Engineer: The target is a DUF7734 domain-containing protein from Cyanophyceae: MTNLPSLAARLENYTLKYPQEILLVHTLIDGEEDMVLVFKGFSSSLIRPTAYDPEVPVLPETAVVTSIDQLKSPYQPQSPQYIAQNISLESFIAKITALGL

The starting binder is a nanobody, numbered sequentially along its chain: QVQLVESGGGVVQAGGSLRLSCAASGSDSVFLASAWYRQAPGNVRRLVAAIFDFGGKINYEDSVRGRFTISRDNAENTVSLQMNSLKPEDTAIYYCNVVSLDYRTETITRSWGQGTQVTVSS

Modelled complex:
Amino acid sequence: MTNLPSLAARLENYTLKYPQEILLVHTLIDGEEDMVLVFKGFSSSLIRPTAYDPEVPVLPETAVVTSIDQLKSPYQPQSPQYIAQNISLESFIAKITALGL
Amino acid sequence: QVQLVESGGGVVQAGGSLRLSCAASGSDSVFLASAWYRQAPGNVRRLVAAIFDFGGKINYEDSVRGRFTISRDNAENTVSLQMNSLKPEDTAIYYCNVVSLDYRTETITRSWGQGTQVTVSS
Repeated sequence: MTNLPSLAARLENYTLKYPQEILLVHTLIDGEEDMVLVFKGFSSSLIRPTAYDPEVPVLPETAVVTSIDQLKSPYQPQSPQYIAQNISLESFIAKITALGL
Repeated sequence: QVQLVESGGGVVQAGGSLRLSCAASGSDSVFLASAWYRQAPGNVRRLVAAIFDFGGKINYEDSVRGRFTISRDNAENTVSLQMNSLKPEDTAIYYCNVVSLDYRTETITRSWGQGTQVTVSS
């Protein structure tokens, strides 16, 4: 329990192991939708400017992850290359746990 | 690096309309999300509207829903905010915000404009 990384760290570690993948994490924080992009070991909120304040985590414990999408890197805005869409948090966690992440 | 220039602010009577524009230049970056924020005196900067690249999803603050429309022109690298039925409480400095991906460095960058004043008089 005390040795488990945070959700954000686990997702970041996944994208370090699989640098050809981007994760798009759909969230609700205080009833407001946000998207968190995770790739190459970094995570960034697409709305909230959390990078300015190290006290504000990208995925706070109050965040509700509604789904995760997997995309191929690099991101192609005109033709996004989805590997999978609308993965539940539980299913994705099971996947990365089985990979030792 | 992405440079943002806002325009279209000004003084307008309540019930009037303004259109804000934010032009982005100086980078071969891909825009992942574009947004308008506003800050009234003595208050924190708050999200007004956002448009995501992923599926074109759009979020609005409840107080502007139905009155404001955010849009993006990828060919001209601009994001706009059409503000209709303006109210005195919409008075604020409006800031453009862009989250972009730089393909060369593979980094995500958040850029802010300098702000444009909107004043709605009764």

Where does it sit?

Analyst: It covers target strand residues including L24, M35, L37 and F39, and the loops bearing L46 to P49 and P74 to P77. All structures and effects on binding here are computed, reflecting how a model rates the interface, and none is measured. Mutations are the binder's, their contact partners are the target's, and each variant is compared with the incumbent, the best design so far.

Engineer: What do D28S, F52Y, R104E and R110K do? F52 in CDR2 rests on target M35, L46 and I47. R110 in CDR3 touches P49 and hydrogen-bonds to the backbone of S45, I47 and R48. The others lack steady contacts.

Analyst: The variant is inferior by the score. Y52 loses M35, and K110 keeps only the S45 bond. Lysine probably cannot match arginine's spread of hydrogen-bond donors.

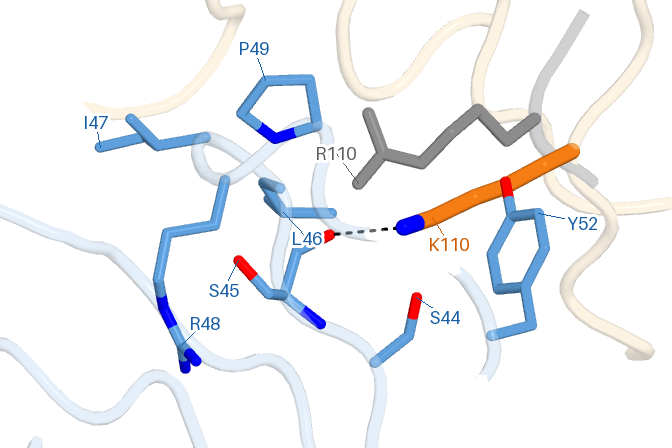
R110K beside target S45, I47 and R48, with the old side chain gray, the new orange and the target blue. In every panel, a dashed line is a polar contact in that particular model; only those that persist from model to model count as bonds in the text.

Engineer: And A33L, F54L, N59F and I108T? A33 touches target L46, F54 spans L24, M35, L37, L46 and Y75, N59 bonds to E33's backbone, and I108 meets L37 and S44.

Analyst: The modelled interaction gets weaker. L33 adds I47 and T108 bonds to S44, but L54 retains only L24 and Y75, and F59 loses the backbone bond. Reduced hydrophobic coverage may contribute.

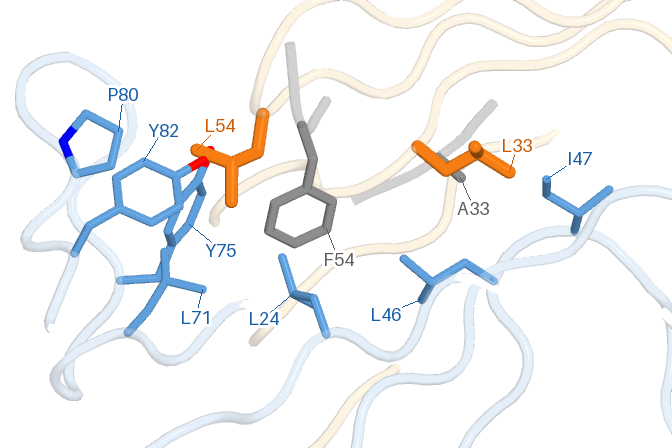
F54L and A33L near target L24, L46, I47 and Y75.

Engineer: What about F52L, V99F, Y103L and E106D? Besides F52's contacts, V99 touches target L46, Y103 meets P74 and Y75 and bonds to Y75's backbone, and E106 touches F39 and salt-bridges K40.

Analyst: They are predicted to diminish binding sharply. No reliable pose emerges, so the cause cannot be assigned.

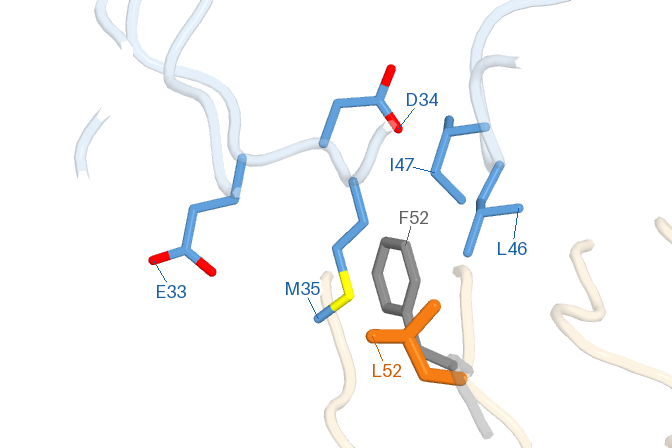
F52L, laid onto the incumbent's pose, near target M35, L46 and I47.

Engineer: Take L32I and F54P. L32 in CDR1 lies against target L46 and Y75, both shared with F54.

Analyst: This pair is far inferior by the score, with no dependable placement. Reshaping both side chains together may disturb their shared hydrophobic patch.

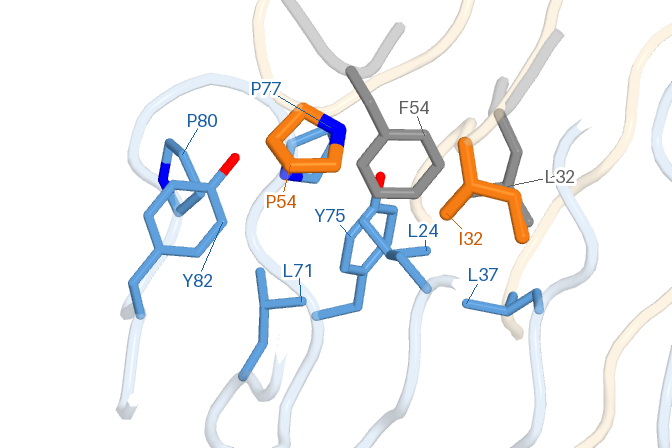
F54P and L32I near target L24, L37 and Y75.

Engineer: How about F31I, S34A, D53G and L101M? F31 and S34 have no steady partners, D53 touches and hydrogen-bonds to target Y75, and L101 grazes F39 and Y75.

Analyst: These are predicted to boost binding, and the variant becomes the incumbent. M101 settles against F39 and F54 gains L71, while I31 and G53 only brush Y75, which Y103 no longer leans on. Flexible methionine may fit better, though no mutation is isolated.

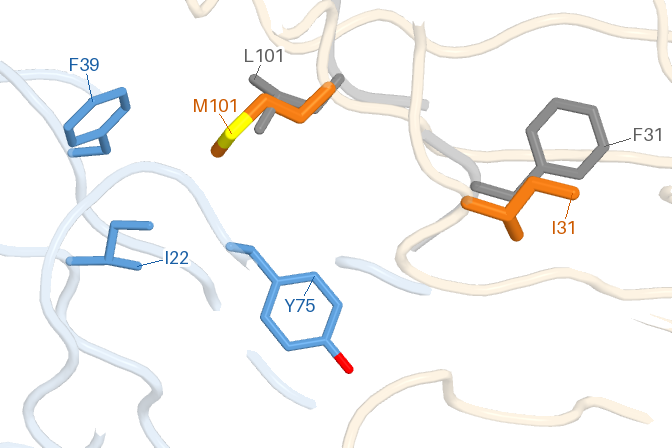
L101M and F31I near target I22, F39 and Y75.

Engineer: What follows from A33Y, G53N, V99I and Y103L? A33 and V99 touch target L46, G53 skims Y75, and Y103 rests on P74.

Analyst: The modelled interaction gets much weaker, and the pose is uncertain. Larger side chains might crowd L46.

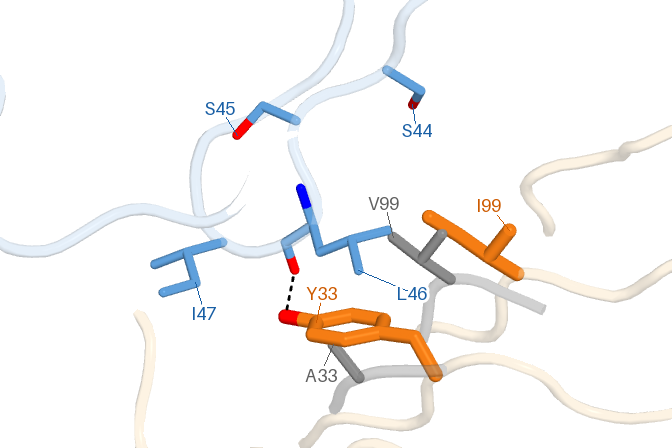
A33Y and V99I near target S45, L46 and I47.

Engineer: Consider F52I, F54S, N59K and R110K. The phenylalanines cover the patch around target M35 and L46, while N59 and R110 bond to backbone.

Analyst: By the score this is far inferior, and it has no trustworthy pose. Losing both rings while altering both polar anchors plausibly removes too much.

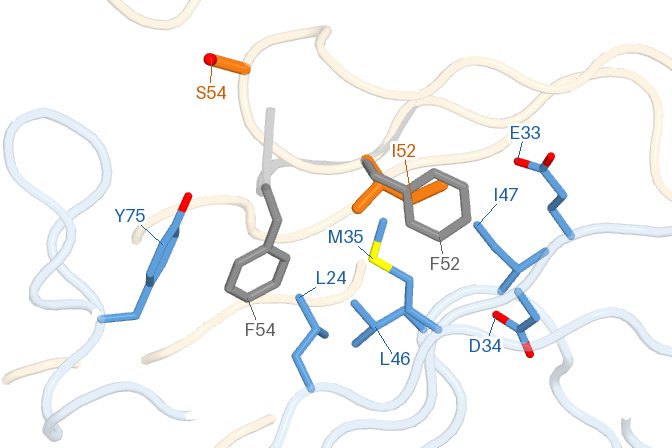
F54S and F52I, laid onto the incumbent's pose, near target M35, L46 and Y75.

Engineer: What of V30T and L32I? V30 lies on target Y75 and P77, and L32 on L46 and Y75.

Analyst: Predicted binding diminishes. Both new residues keep the same partners, so the contacts don't explain it.

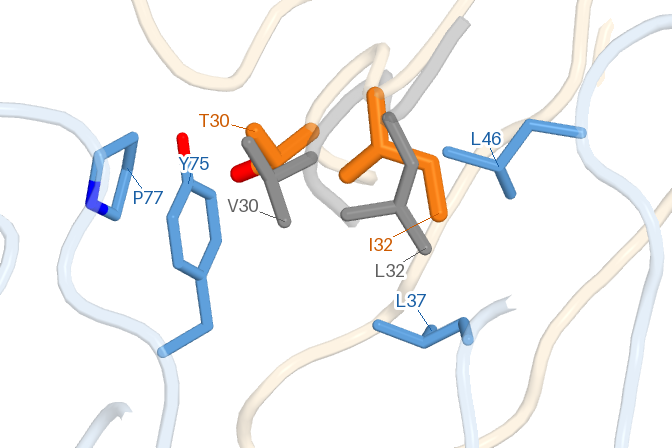
L32I and V30T near target L46, Y75 and P77.

Engineer: Now L32Q, A33Q, A50F and R110H? L32 and A33 touch target L46, A50 touches I47, and R110 holds the adjoining backbone.

Analyst: The modelled interaction weakens greatly, leaving no credible pose. Polar amides may suit L46 poorly, and histidine lacks arginine's reach.

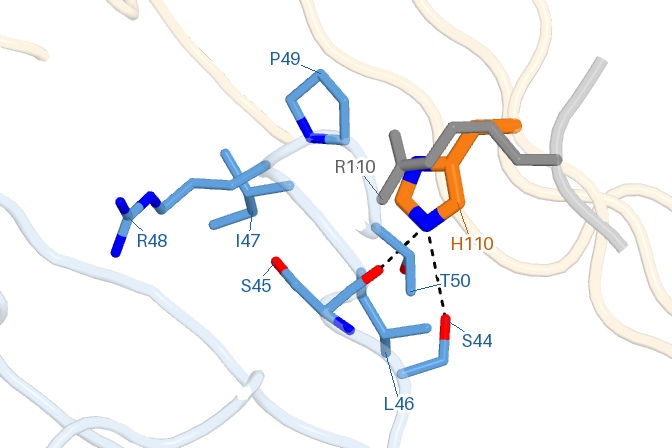
R110H beside target S45, I47, R48 and P49.

Engineer: And L32W, F54Y, V99M and R110L? The first three original residues all meet target L46, and R110 bonds to the backbone around it.

Analyst: The variant is far inferior by the score and cannot be placed reliably. Added bulk could hurt, as could leucine's inability to make side-chain hydrogen bonds.

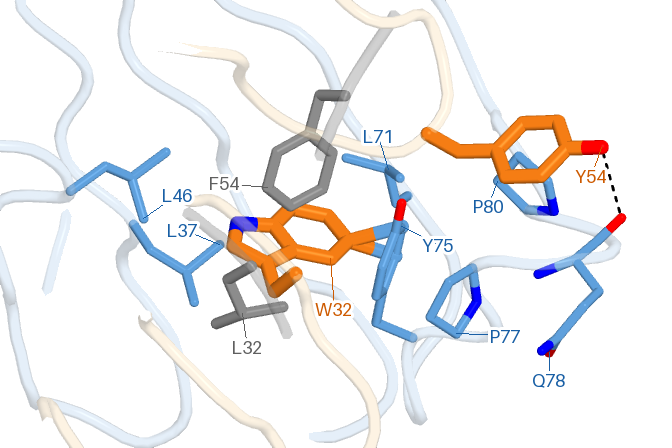
F54Y and L32W near target L37, L46 and Y75.

Engineer: What happens with V30T and F54P? V30 meets target Y75 and P77, and F54 covers L24, M35, L37, L46, L71 and Y75.

Analyst: The modelled interaction gets weaker. T30 keeps only P77. P54 picks up P80 but loses L37, L46 and L71, probably because its small ring cannot span the patch.

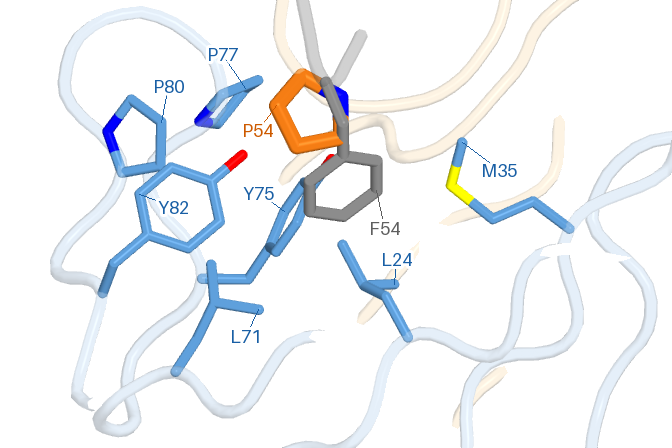
F54P near target L24, M35, Y75 and P80.

Engineer: How do K57R and V99I fare? In the incumbent, K57 salt-bridges target E33 and V99 touches L46.

Analyst: They are predicted to diminish binding. I99 keeps L46, but R57 merely brushes H26 and E33. The lost salt bridge is a likely reason: preserving charge need not preserve geometry.

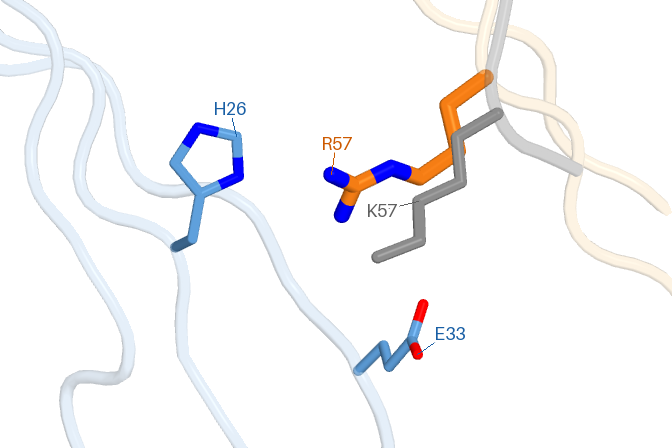
K57R beside target H26 and E33.

Engineer: Take G53S and Y103L. G53 skims target Y75, and Y103 rests on P74.

Analyst: This variant is superior by the score and takes over as incumbent. S53 still only skims Y75, but L103 moves onto P77 and M101 gains Y75, while I108 loses L37. Nonpolar packing may fit this proline-rich loop better now, although either mutation could be responsible.

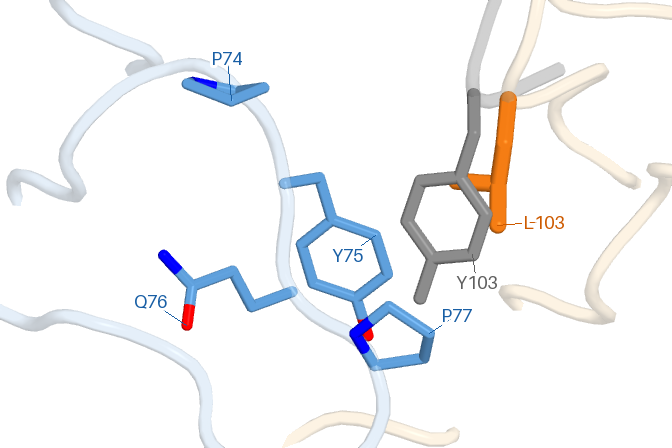
Y103L beside target P74, Y75 and P77.

Engineer: What about F52P and R110S? F52 covers target D34, M35, L46 and I47, and R110 bonds to the backbone of S45, I47 and R48.

Analyst: Predicted binding diminishes steeply, with no convincing pose. Both replacements are probably too short to do those jobs.

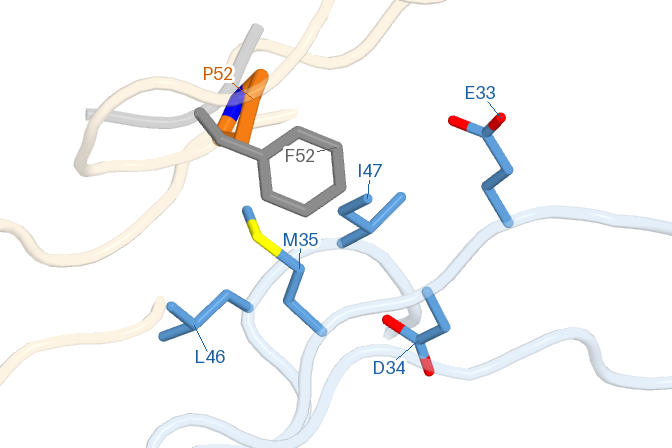
F52P near target D34, M35, L46 and I47.

Engineer: And V30T with A33G? V30 lies on target Y75 and P77, and A33 on L46.

Analyst: The modelled interaction gets stronger, making this the incumbent. T30 keeps both partners and G33 only grazes L46, while binder L47 loses target I47 and F54 loses L37. The contacts don't explain the gain. V30T also appears in two inferior variants, so glycine may help CDR1 settle, but that is an inference.

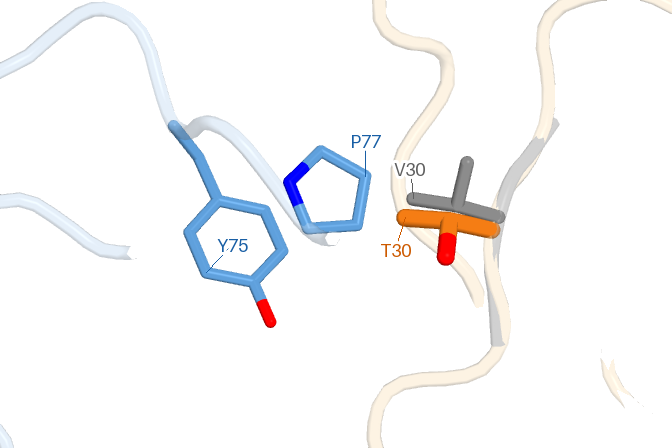
V30T beside target Y75 and P77.

Engineer: Consider L32Y and F54N. L32 touches target L46 and Y75, and F54 touches those plus L24 and M35.

Analyst: The pair is far inferior by the score. Y32 meets L37, Y75 and P77 and bonds to Y75's backbone, while N54 keeps M35 and bonds to D69. Both lose L46, suggesting that new hydrogen bonds cannot repay the lost hydrophobic packing.

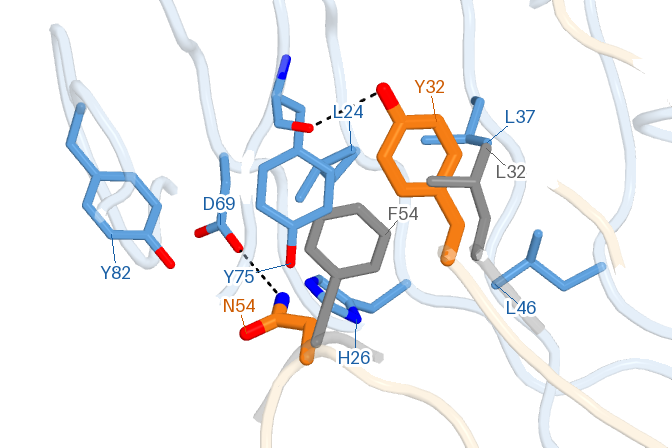
F54N and L32Y near target L37, L46, D69 and Y75.

Engineer: What do L32R and L103P do? L32 sits against target L46 and Y75, and L103 against P77.

Analyst: They are predicted to diminish binding greatly, and the placement is unreliable. A charge beside L46 may be costly, and proline could distort CDR3.

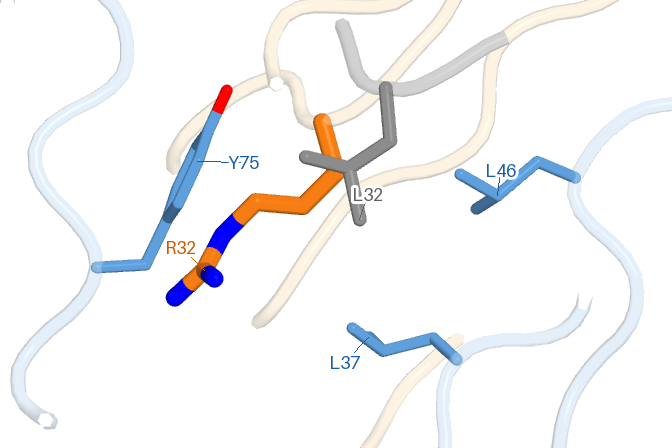
L32R near target L37, L46 and Y75.

Engineer: How about L32F and F52Y? L32 and F52 share target L46, with L32 also on Y75 and F52 on D34, M35 and I47.

Analyst: The modelled interaction becomes much weaker, without a dependable pose. Both additions of bulk may exceed the room available.

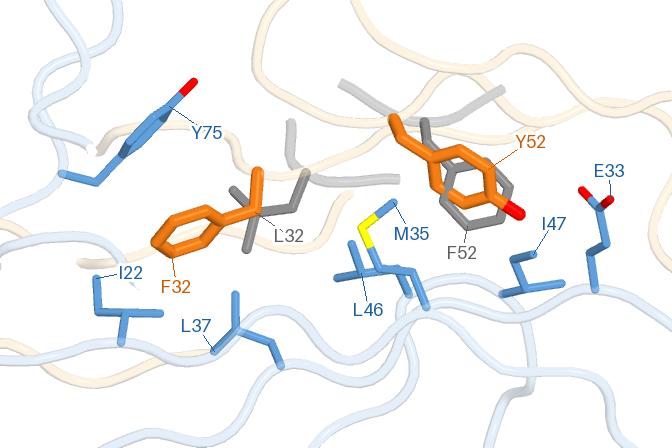
F52Y and L32F near target M35, L46, I47 and Y75.

Engineer: And T30Y, A34V, A50S and F54R? T30 meets target Y75 and P77, A34 grazes L46 and I47, A50 touches I47, and F54 covers the patch from L24 to Y75.

Analyst: By the score the variant is far inferior, and its pose is unresolved. Arginine probably suits that hydrophobic patch poorly, though all four mutations are suspects.

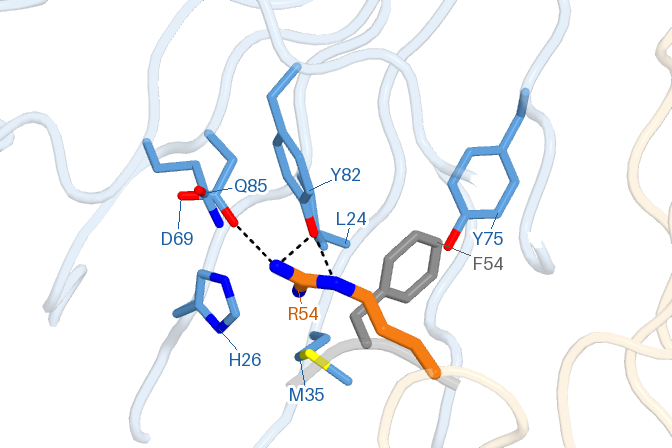
F54R near target L24, M35, D69 and Y75.

Engineer: Which design is best overall?

Analyst: The one carrying V30T, F31I, A33G, S34A, D53S, L101M and Y103L. It is far superior to the start by the score, with a confidently predicted interface: QVQLVESGGGVVQAGGSLRLSCAASGSDSTILGAAWYRQAPGNVRRLVAAIFSFGGKINYEDSVRGRFTISRDNAENTVSLQMNSLKPEDTAIYYCNVVSMDLRTETITRSWGQGTQVTVSS

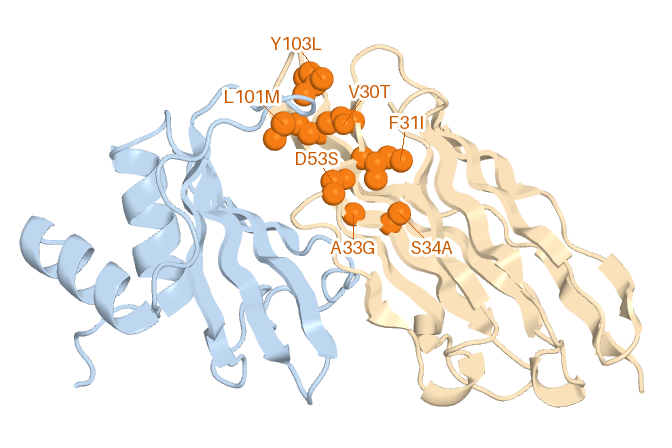
The final complex, target pale blue and binder pale orange, with side chains that differ from the start as orange spheres.

Engineer: What does this target want from a binder?

Analyst: The predictions favor a closely fitted hydrophobic center, with binder L32, F52, F54 and V99 around target L46, and the two phenylalanines extending over L24, M35, I47 and Y75. They favor small residues at binder positions 33, 50 and 53, and T30, M101 and L103 against target Y75 and P77.

Around that center, they favor R110 and framework Y37 bonding to the target's backbone, N59 bonding to E33's backbone, and salt bridges from K57 to E33 and E106 to K40.

They argue against added bulk or charge beside target L46, and against replacing binder L32, F52, F54 or R110, even with similar residues. Every variant altering one of those four is inferior by the score, though mutations always come in groups, so each position's share remains uncertain.